# Fitting a minibinder to a bacterial carrier domain

A serine set between an aspartate and a leucine marked the site on this target, a carrier domain-containing protein from Bacteroidota. In carrier domains, the serine of this motif typically bears a phosphopantetheine arm.

Target sequence: MEQNEIIAQLRTTLYDVKPQISAAIGNADNFRDDWGLDSLELVEFVARIEQSFKILIPDKDLKELYSLNATAAYLHSKMIVV

Starting binder, a helical miniprotein of 86 residues: SEELEEITEEMVFRVFRNVHGGVDERIMRRFRRKVRELERLKKKAEDGDDEDDEEIEEEIEELQEEFRPDLRKWLRERLKREEEQQ

Structure prediction before any mutation:
Amino acid sequence: MEQNEIIAQLRTTLYDVKPQISAAIGNADNFRDDWGLDSLELVEFVARIEQSFKILIPDKDLKELYSLNATAAYLHSKMIVV
Amino acid sequence: SEELEEITEEMVFRVFRNVHGGVDERIMRRFRRKVRELERLKKKAEDGDDEDDEEIEEEIEELQEEFRPDLRKWLRERLKREEEQQ
Repeated sequence: MEQNEIIAQLRTTLYDVKPQISAAIGNADNFRDDWGLDSLELVEFVARIEQSFKILIPDKDLKELYSLNATAAYLHSKMIVV
Repeated sequence: SEELEEITEEMVFRVFRNVHGGVDERIMRRFRRKVRELERLKKKAEDGDDEDDEEIEEEIEELQEEFRPDLRKWLRERLKREEEQQ
């Protein structure tokens, strides 16, 4: 799955959590620092990512999911088949 | 009486509303302990002014992070049930 396709899917997922930022947030913007995503919203976002991408994200890895770009890079690295 | 009370009530409401045996008792006991801590912080903020809100917000975030593993397990189970009922 291509990086830009992952990002597009992440925006759809983010819409389910906080629709007011999903279209406006830039790919490099920090969820918490730039857009005020709180801890509960982040947890819900991650749970929906796990469901949509059919993966489990360990709690220790959540710090890596701070932007759309960072999250997509994380997911791309975890979805390497073969 | 402020944003703290609303955040605390939302956390409790979300947990209780979606519990039909999906959250174990250990999680509920820990959550109740954290709610009491938030209520203590709320009372402390009433003695202070809105300028202390940033410190209180940081303590709320720390509390939410401590509860995070339990909430994540619960959300995974909830979303799985919703998918199966579709």

All structures were computed, and every gain, loss or tie in binding was a prediction, not a measurement. Each variant was built on and compared with the baseline, the best design up to that point. Replacements always refer to the binder.

## The surface around target Ser39 and Val43

The first variant combined M11Y and Q64T. Binder Met11, in helix 1, lay against target Leu40, while Gln64, in helix 3, grazed target Ser39. When it came to this pair, predicted binding stayed about where it was, and the baseline stood. Tyr11 found no lasting contact and Thr64 still only brushed Ser39, suggesting that neither position contributed much in this pose.

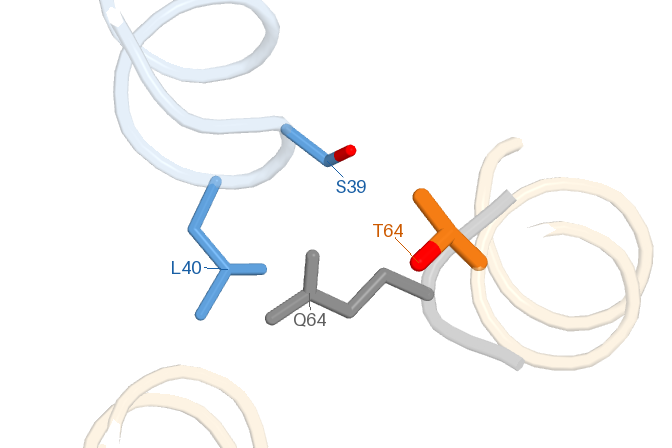
Q64T beside target Ser39 and Leu40, with the old side chain gray, the new one orange and target residues blue. Throughout, dashed lines are the polar contacts of just the one model drawn; the text goes by what most predictions agree on, which may be fewer bonds.

E61L and R68N altered two charged residues of helix 3. Glu61 formed a salt bridge with target Arg32, and Arg68 bridged to target Asp59 while resting on Val43 and Leu62. In silico, the pair was expected to lower affinity sharply. No reliable pose emerged. Removing two salt bridges and putting a short polar amide beside hydrophobic side chains could both have contributed.

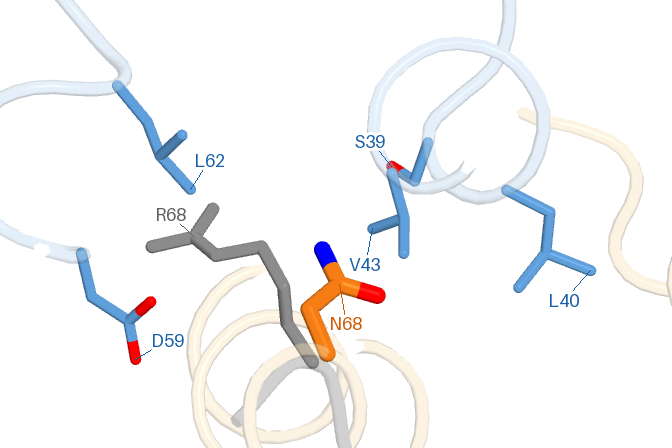
R68N with target Ser39, Leu40, Val43, Asp59 and Leu62.

R68L and L75I changed Arg68 again, along with binder Leu75, which lay on target Val43 and Glu44. Compared with the baseline, this variant was predicted to enhance affinity, and both replacements were carried forward. The binder shifted, bringing Leu68 against target Ser39 and Ile75 against Glu44 and Ala47, while binder Glu5 gained a salt bridge with target Arg32. The new seating may have mattered as much as either side chain.

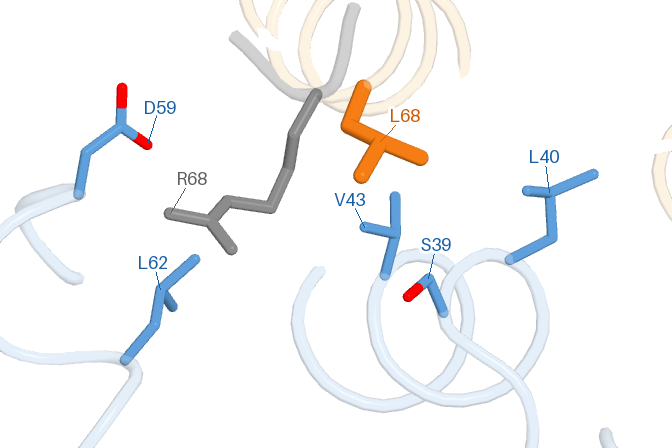
R68L among target Ser39, Leu40, Val43, Asp59 and Leu62.

V15N and R72E came next. Binder Val15 touched target Leu40. Binder Arg72 lay across target Val43 and Leu62, formed salt bridges with Glu50 and Asp59, and hydrogen-bonded to the Ile57 backbone. The predicted binding outlook was strongly negative. The variant could not be placed with confidence, perhaps because it set a negative charge near two target carboxylates and a polar group against Leu40.

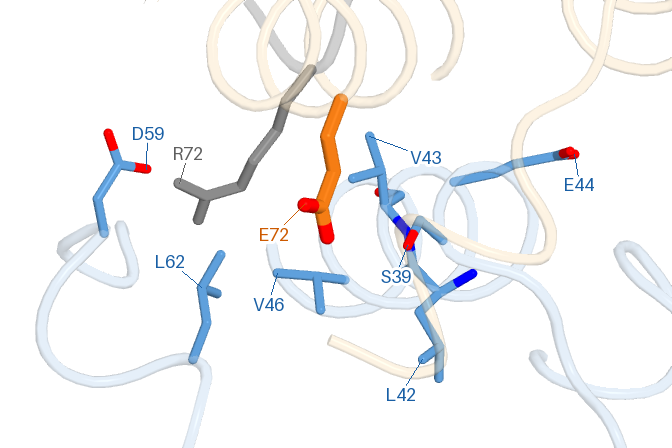
R72E laid onto the earlier design's pose, near target Val43, Val46, Asp59 and Leu62.

R72Y replaced the same arginine, with its salt bridges and hydrophobic contacts, on its own. Here, modelled binding became much worse. Again there was no dependable pose. Tyrosine could not form the salt bridges, and its broad, rigid ring may have fitted poorly against target Val43.

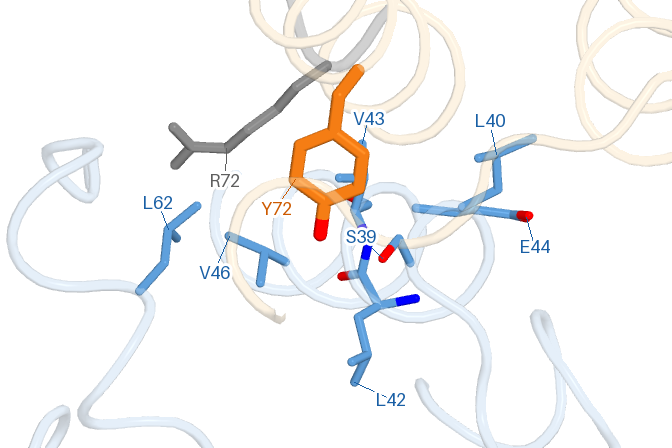
R72Y laid onto the earlier design's pose, near target Val43, Glu44, Val46 and Leu62.

## Helix 1, its leading loop and the face of helix 3

N18R lengthened a helix 1 residue that touched and hydrogen-bonded to target Glu44 and made a backbone hydrogen bond to Arg48. In silico, it was expected to raise affinity, and it joined the baseline. Arg18 kept the backbone bond, formed a salt bridge with Glu44 and reached target Val17. Its charge and length probably outweighed the loss of binder Arg14's salt bridges with target Asp38 and Glu41.

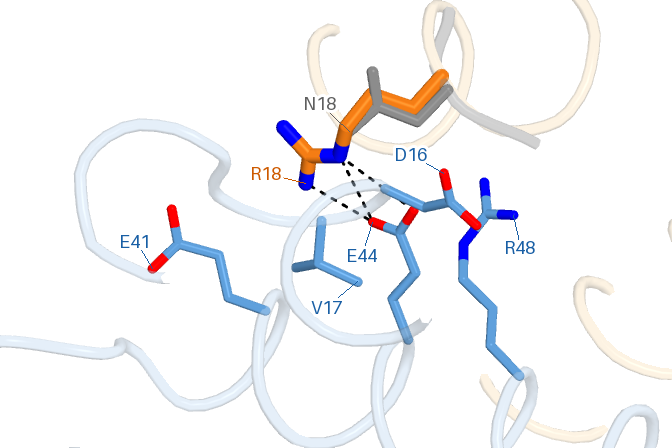
N18R with target Asp16, Val17, Glu41, Glu44 and Arg48.

E5Y was paired with L68I. Glu5, in a binder loop, bridged to target Arg32 and hydrogen-bonded to Ser39, though it lay near the like charge of Asp38. Binder Leu68 touched target Ser39 and Val43. Relative to the baseline, the pair was predicted to reduce affinity. Tyr5 made no stable contact and Ile68 kept only Val43, so the loss of contacts around Ser39 was a plausible cause.

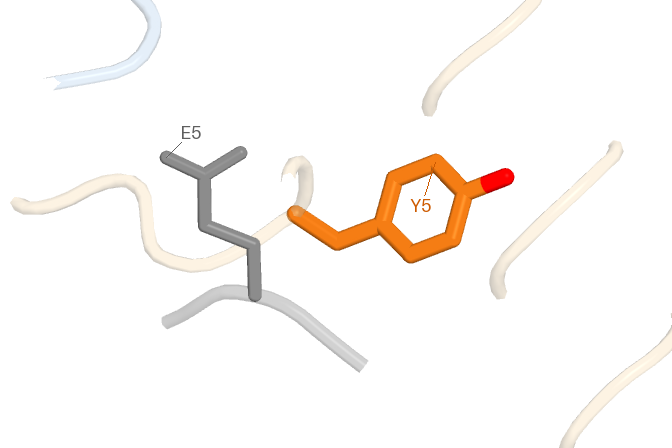
E5Y, with the old binder laid onto the new pose and no target residue near enough to draw.

R72K and L79M were both conservative replacements. Binder Arg72 retained its earlier contacts and also touched target Val46, while binder Leu79 lay on target Ala47 and Arg48 with a backbone hydrogen bond to Gln51. The computed outlook for binding was very poor. No credible pose was found. Keeping the charge at position 72 was not enough in this pair, although Met79 could also have been responsible.

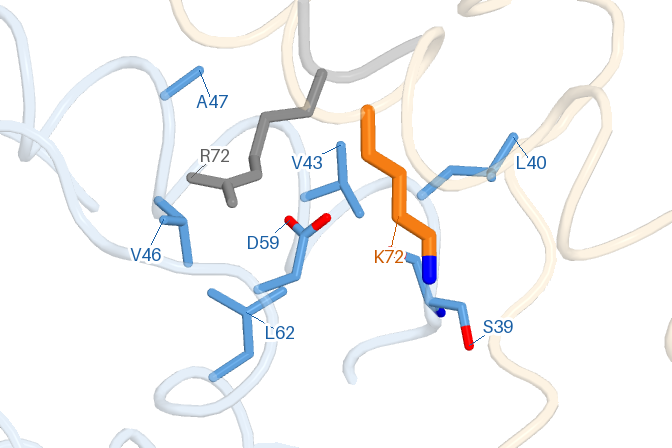
R72K laid onto the earlier design's pose, near target Val43, Val46, Asp59 and Leu62.

## The residues surrounding target Leu40 and Ala47

V12N and L68M changed binder Val12, which touched target Leu40, and binder Leu68, on Ser39 and Val43. With these two, predicted binding fell steeply. The pose moved: Asn12 had no persistent contact, Met68 lay on target Val43 and Leu62, and binder Glu5 lost its bridge to Arg32. Either replacement might have unseated the binder.

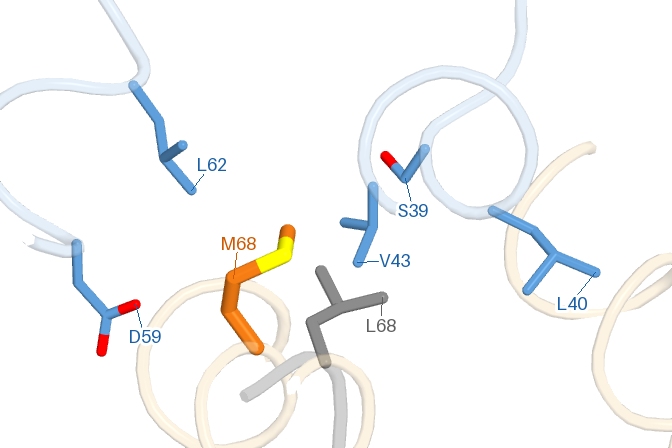
L68M with target Ser39, Leu40, Val43, Asp59 and Leu62.

L68I and L71A reshaped the leucine on target Ser39 and Val43 and shortened its helix 3 neighbor, which touched target Leu40. In silico, they were expected to weaken affinity greatly. The complex had no trustworthy pose. Alanine may have left a gap beside Leu40, though its effect could not be separated from that of Ile68.

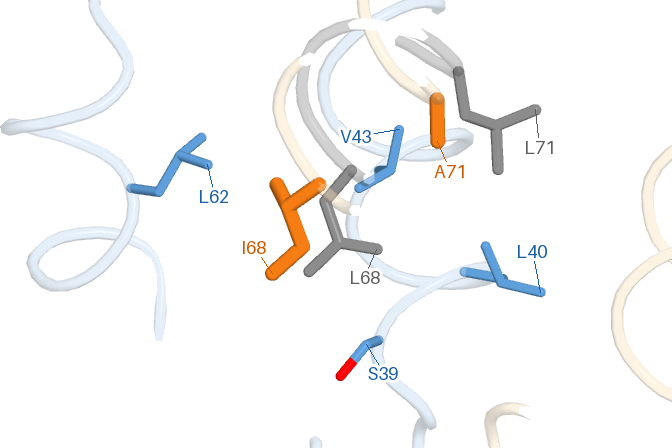
L68I and L71A near target Ser39, Leu40, Val43 and Leu62.

L68I was then combined with I75E, at a binder position lying on target Glu44 and Ala47. Against the baseline, this variant was predicted to reduce affinity severely. Its placement was also uncertain. Glu75 would have faced a like charge and a methyl group, an unfavorable setting, but Ile68 again complicated the attribution.

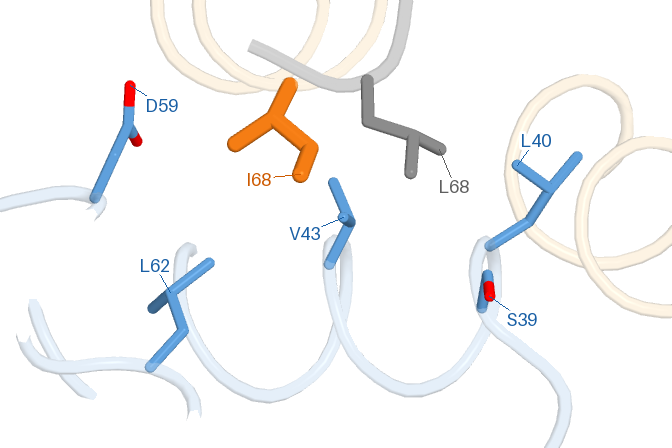
L68I laid onto the earlier design's pose, near target Ser39, Leu40, Val43 and Leu62.

R18E and L79H reversed the charge that paired with target Glu44 and replaced the leucine on target Ala47 and Arg48. The modelled binding outlook was markedly unfavorable. The binder shifted and Glu18 lost steady contact, while His79 still touched Ala47 and Arg48 and hydrogen-bonded to Glu44. Repulsion between binder Glu18 and target Glu44 was a likely contributor.

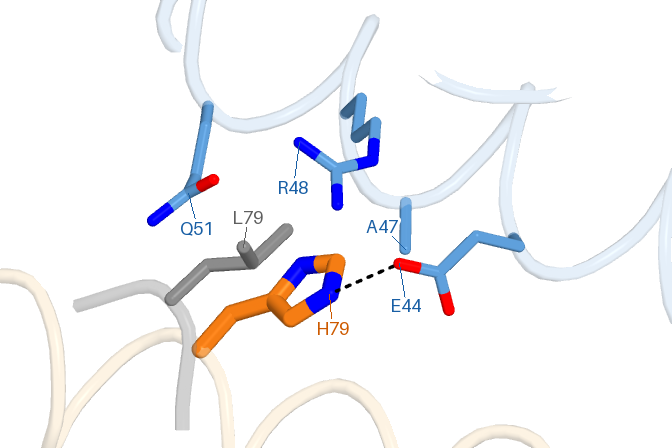
L79H with target Glu44, Ala47, Arg48 and Gln51.

## The target's Asp59 and Asp38 flanks

P69R and R72L changed binder Pro69, which touched target Asp59, and binder Arg72, with its salt bridges, backbone bond and contacts on Val43, Val46 and Leu62. When it came to this combination, predicted binding improved, and both replacements entered the baseline. Leu72 settled on target Val43 and Ala47, Arg69 only skimmed Asp59, and binder Arg76 took over the hydrogen bond to the target's Ile57 backbone.

The salt bridges at position 72 were therefore dispensable in this setting. Leucine may have suited the small hydrophobic patch better than glutamate, tyrosine or lysine. Removing proline may also have steadied helix 3, so neither replacement could take sole credit.

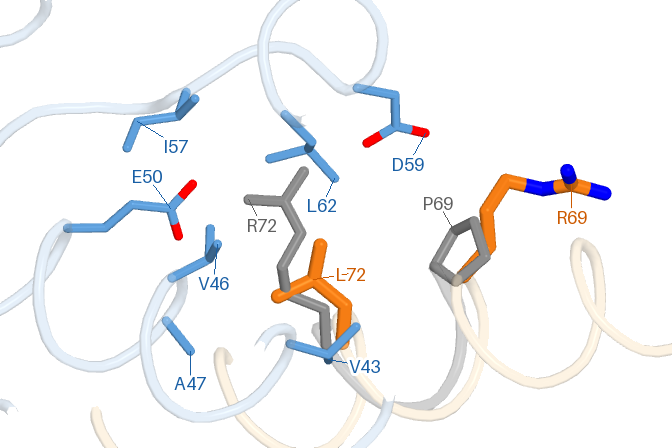
R72L and P69R with target Val43, Ala47, Glu50, Ile57 and Asp59.

M11H replaced a binder methionine that now touched both target Asp38 and Leu40. In silico, it was expected to lower affinity substantially. His11 kept only the Leu40 contact. That small difference did not fully explain the result, especially as Tyr11 had been tolerated earlier, but the position may have become more demanding after the binder shifted.

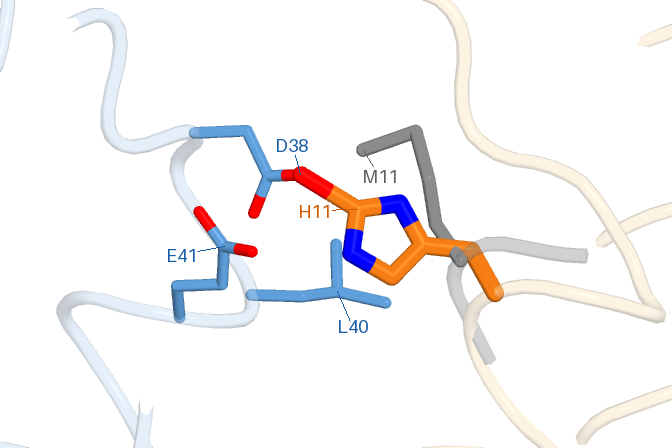
M11H beside target Asp38, Leu40 and Glu41.

D70E lengthened a helix 3 residue with no regular target contact. Compared with the baseline, it was predicted to roughly preserve affinity, and it was not adopted. Glu70 kept the same charge and likewise stayed off the target, which probably explained the tie.

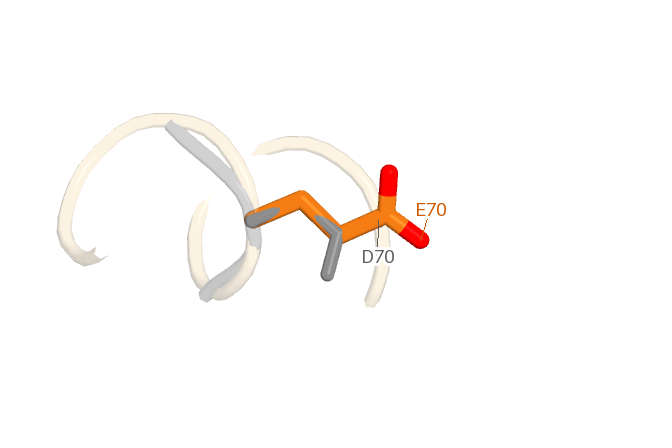
D70E, with no target residue near enough to draw.

E5N and L68N altered binder Glu5, paired with target Arg32 and Ser39, and binder Leu68, now touching Ser39, Leu40 and Val43. The predicted outlook for binding was far poorer. No convincing pose remained. Asparagine could supply neither the charge at position 5 nor the hydrophobic surface at 68, and either loss may have mattered.

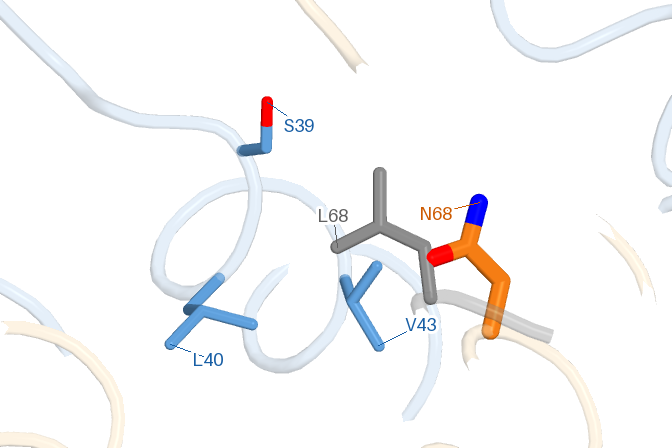
L68N with target Ser39, Leu40 and Val43.

R18A trimmed the binder arginine that reached target Val17 and bridged to Glu44. With this replacement, computed binding became much worse. Ala18 kept only the backbone bond to target Arg48, and binder Arg14's renewed contacts with Asp38 and Glu41 did not make up the difference. Together with N18R, this single replacement pointed to the value of the arginine side chain itself.

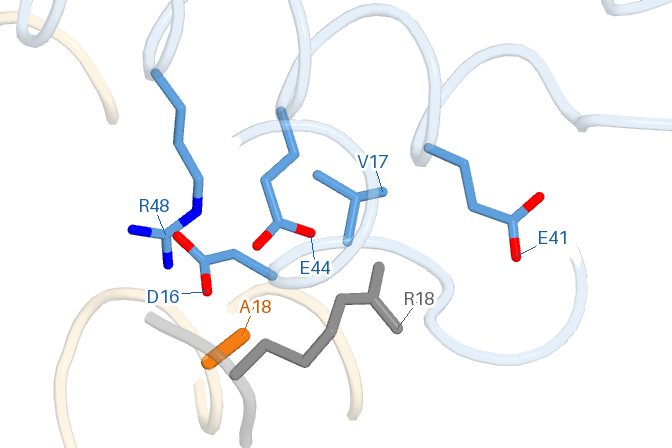
R18A with target Asp16, Val17, Glu41, Glu44 and Arg48.

## What the target asked of a binder

The best design carried N18R, R68L, P69R, R72L and L75I. Its predicted binding was far better than that of the starting binder, and its interface was modelled with confidence.

Final sequence: SEELEEITEEMVFRVFRRVHGGVDERIMRRFRRKVRELERLKKKAEDGDDEDDEEIEEEIEELQEEFLRDLLKWIRERLKREEEQQ

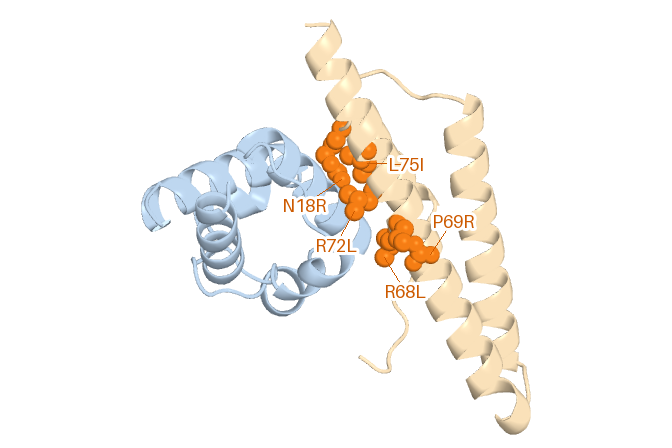
The final complex, with the target pale blue, the binder pale orange and side chains that differ from the start as orange spheres.

The predictions favored a hydrophobic center. Binder Ile7, Met11, Val12, Val15, Phe67, Leu68 and Leu71 surrounded target Leu40, and Leu68, Leu72, Ile75 and Leu79 ran along target Val43 and Ala47. Leucine fared best at positions 68 and 72, although it arrived with a second replacement each time.

Around that center, the predictions favored complementary charges. The clearest case was a long, positive side chain at binder position 18, reaching target Val17 and Glu44. Binder Glu5 paired with target Arg32 and Ser39, while binder Arg76 and Glu83, neither of them varied, paired with target Glu50 and Lys54.

The predictions argued against histidine at 11, alanine at 18 and tyrosine at 72. On the weaker evidence of paired replacements, they also disfavored polar or undersized side chains around target Leu40, the loss of binder Glu5, and glutamate at binder positions 18, 72 or 75, close to the target's own carboxylates.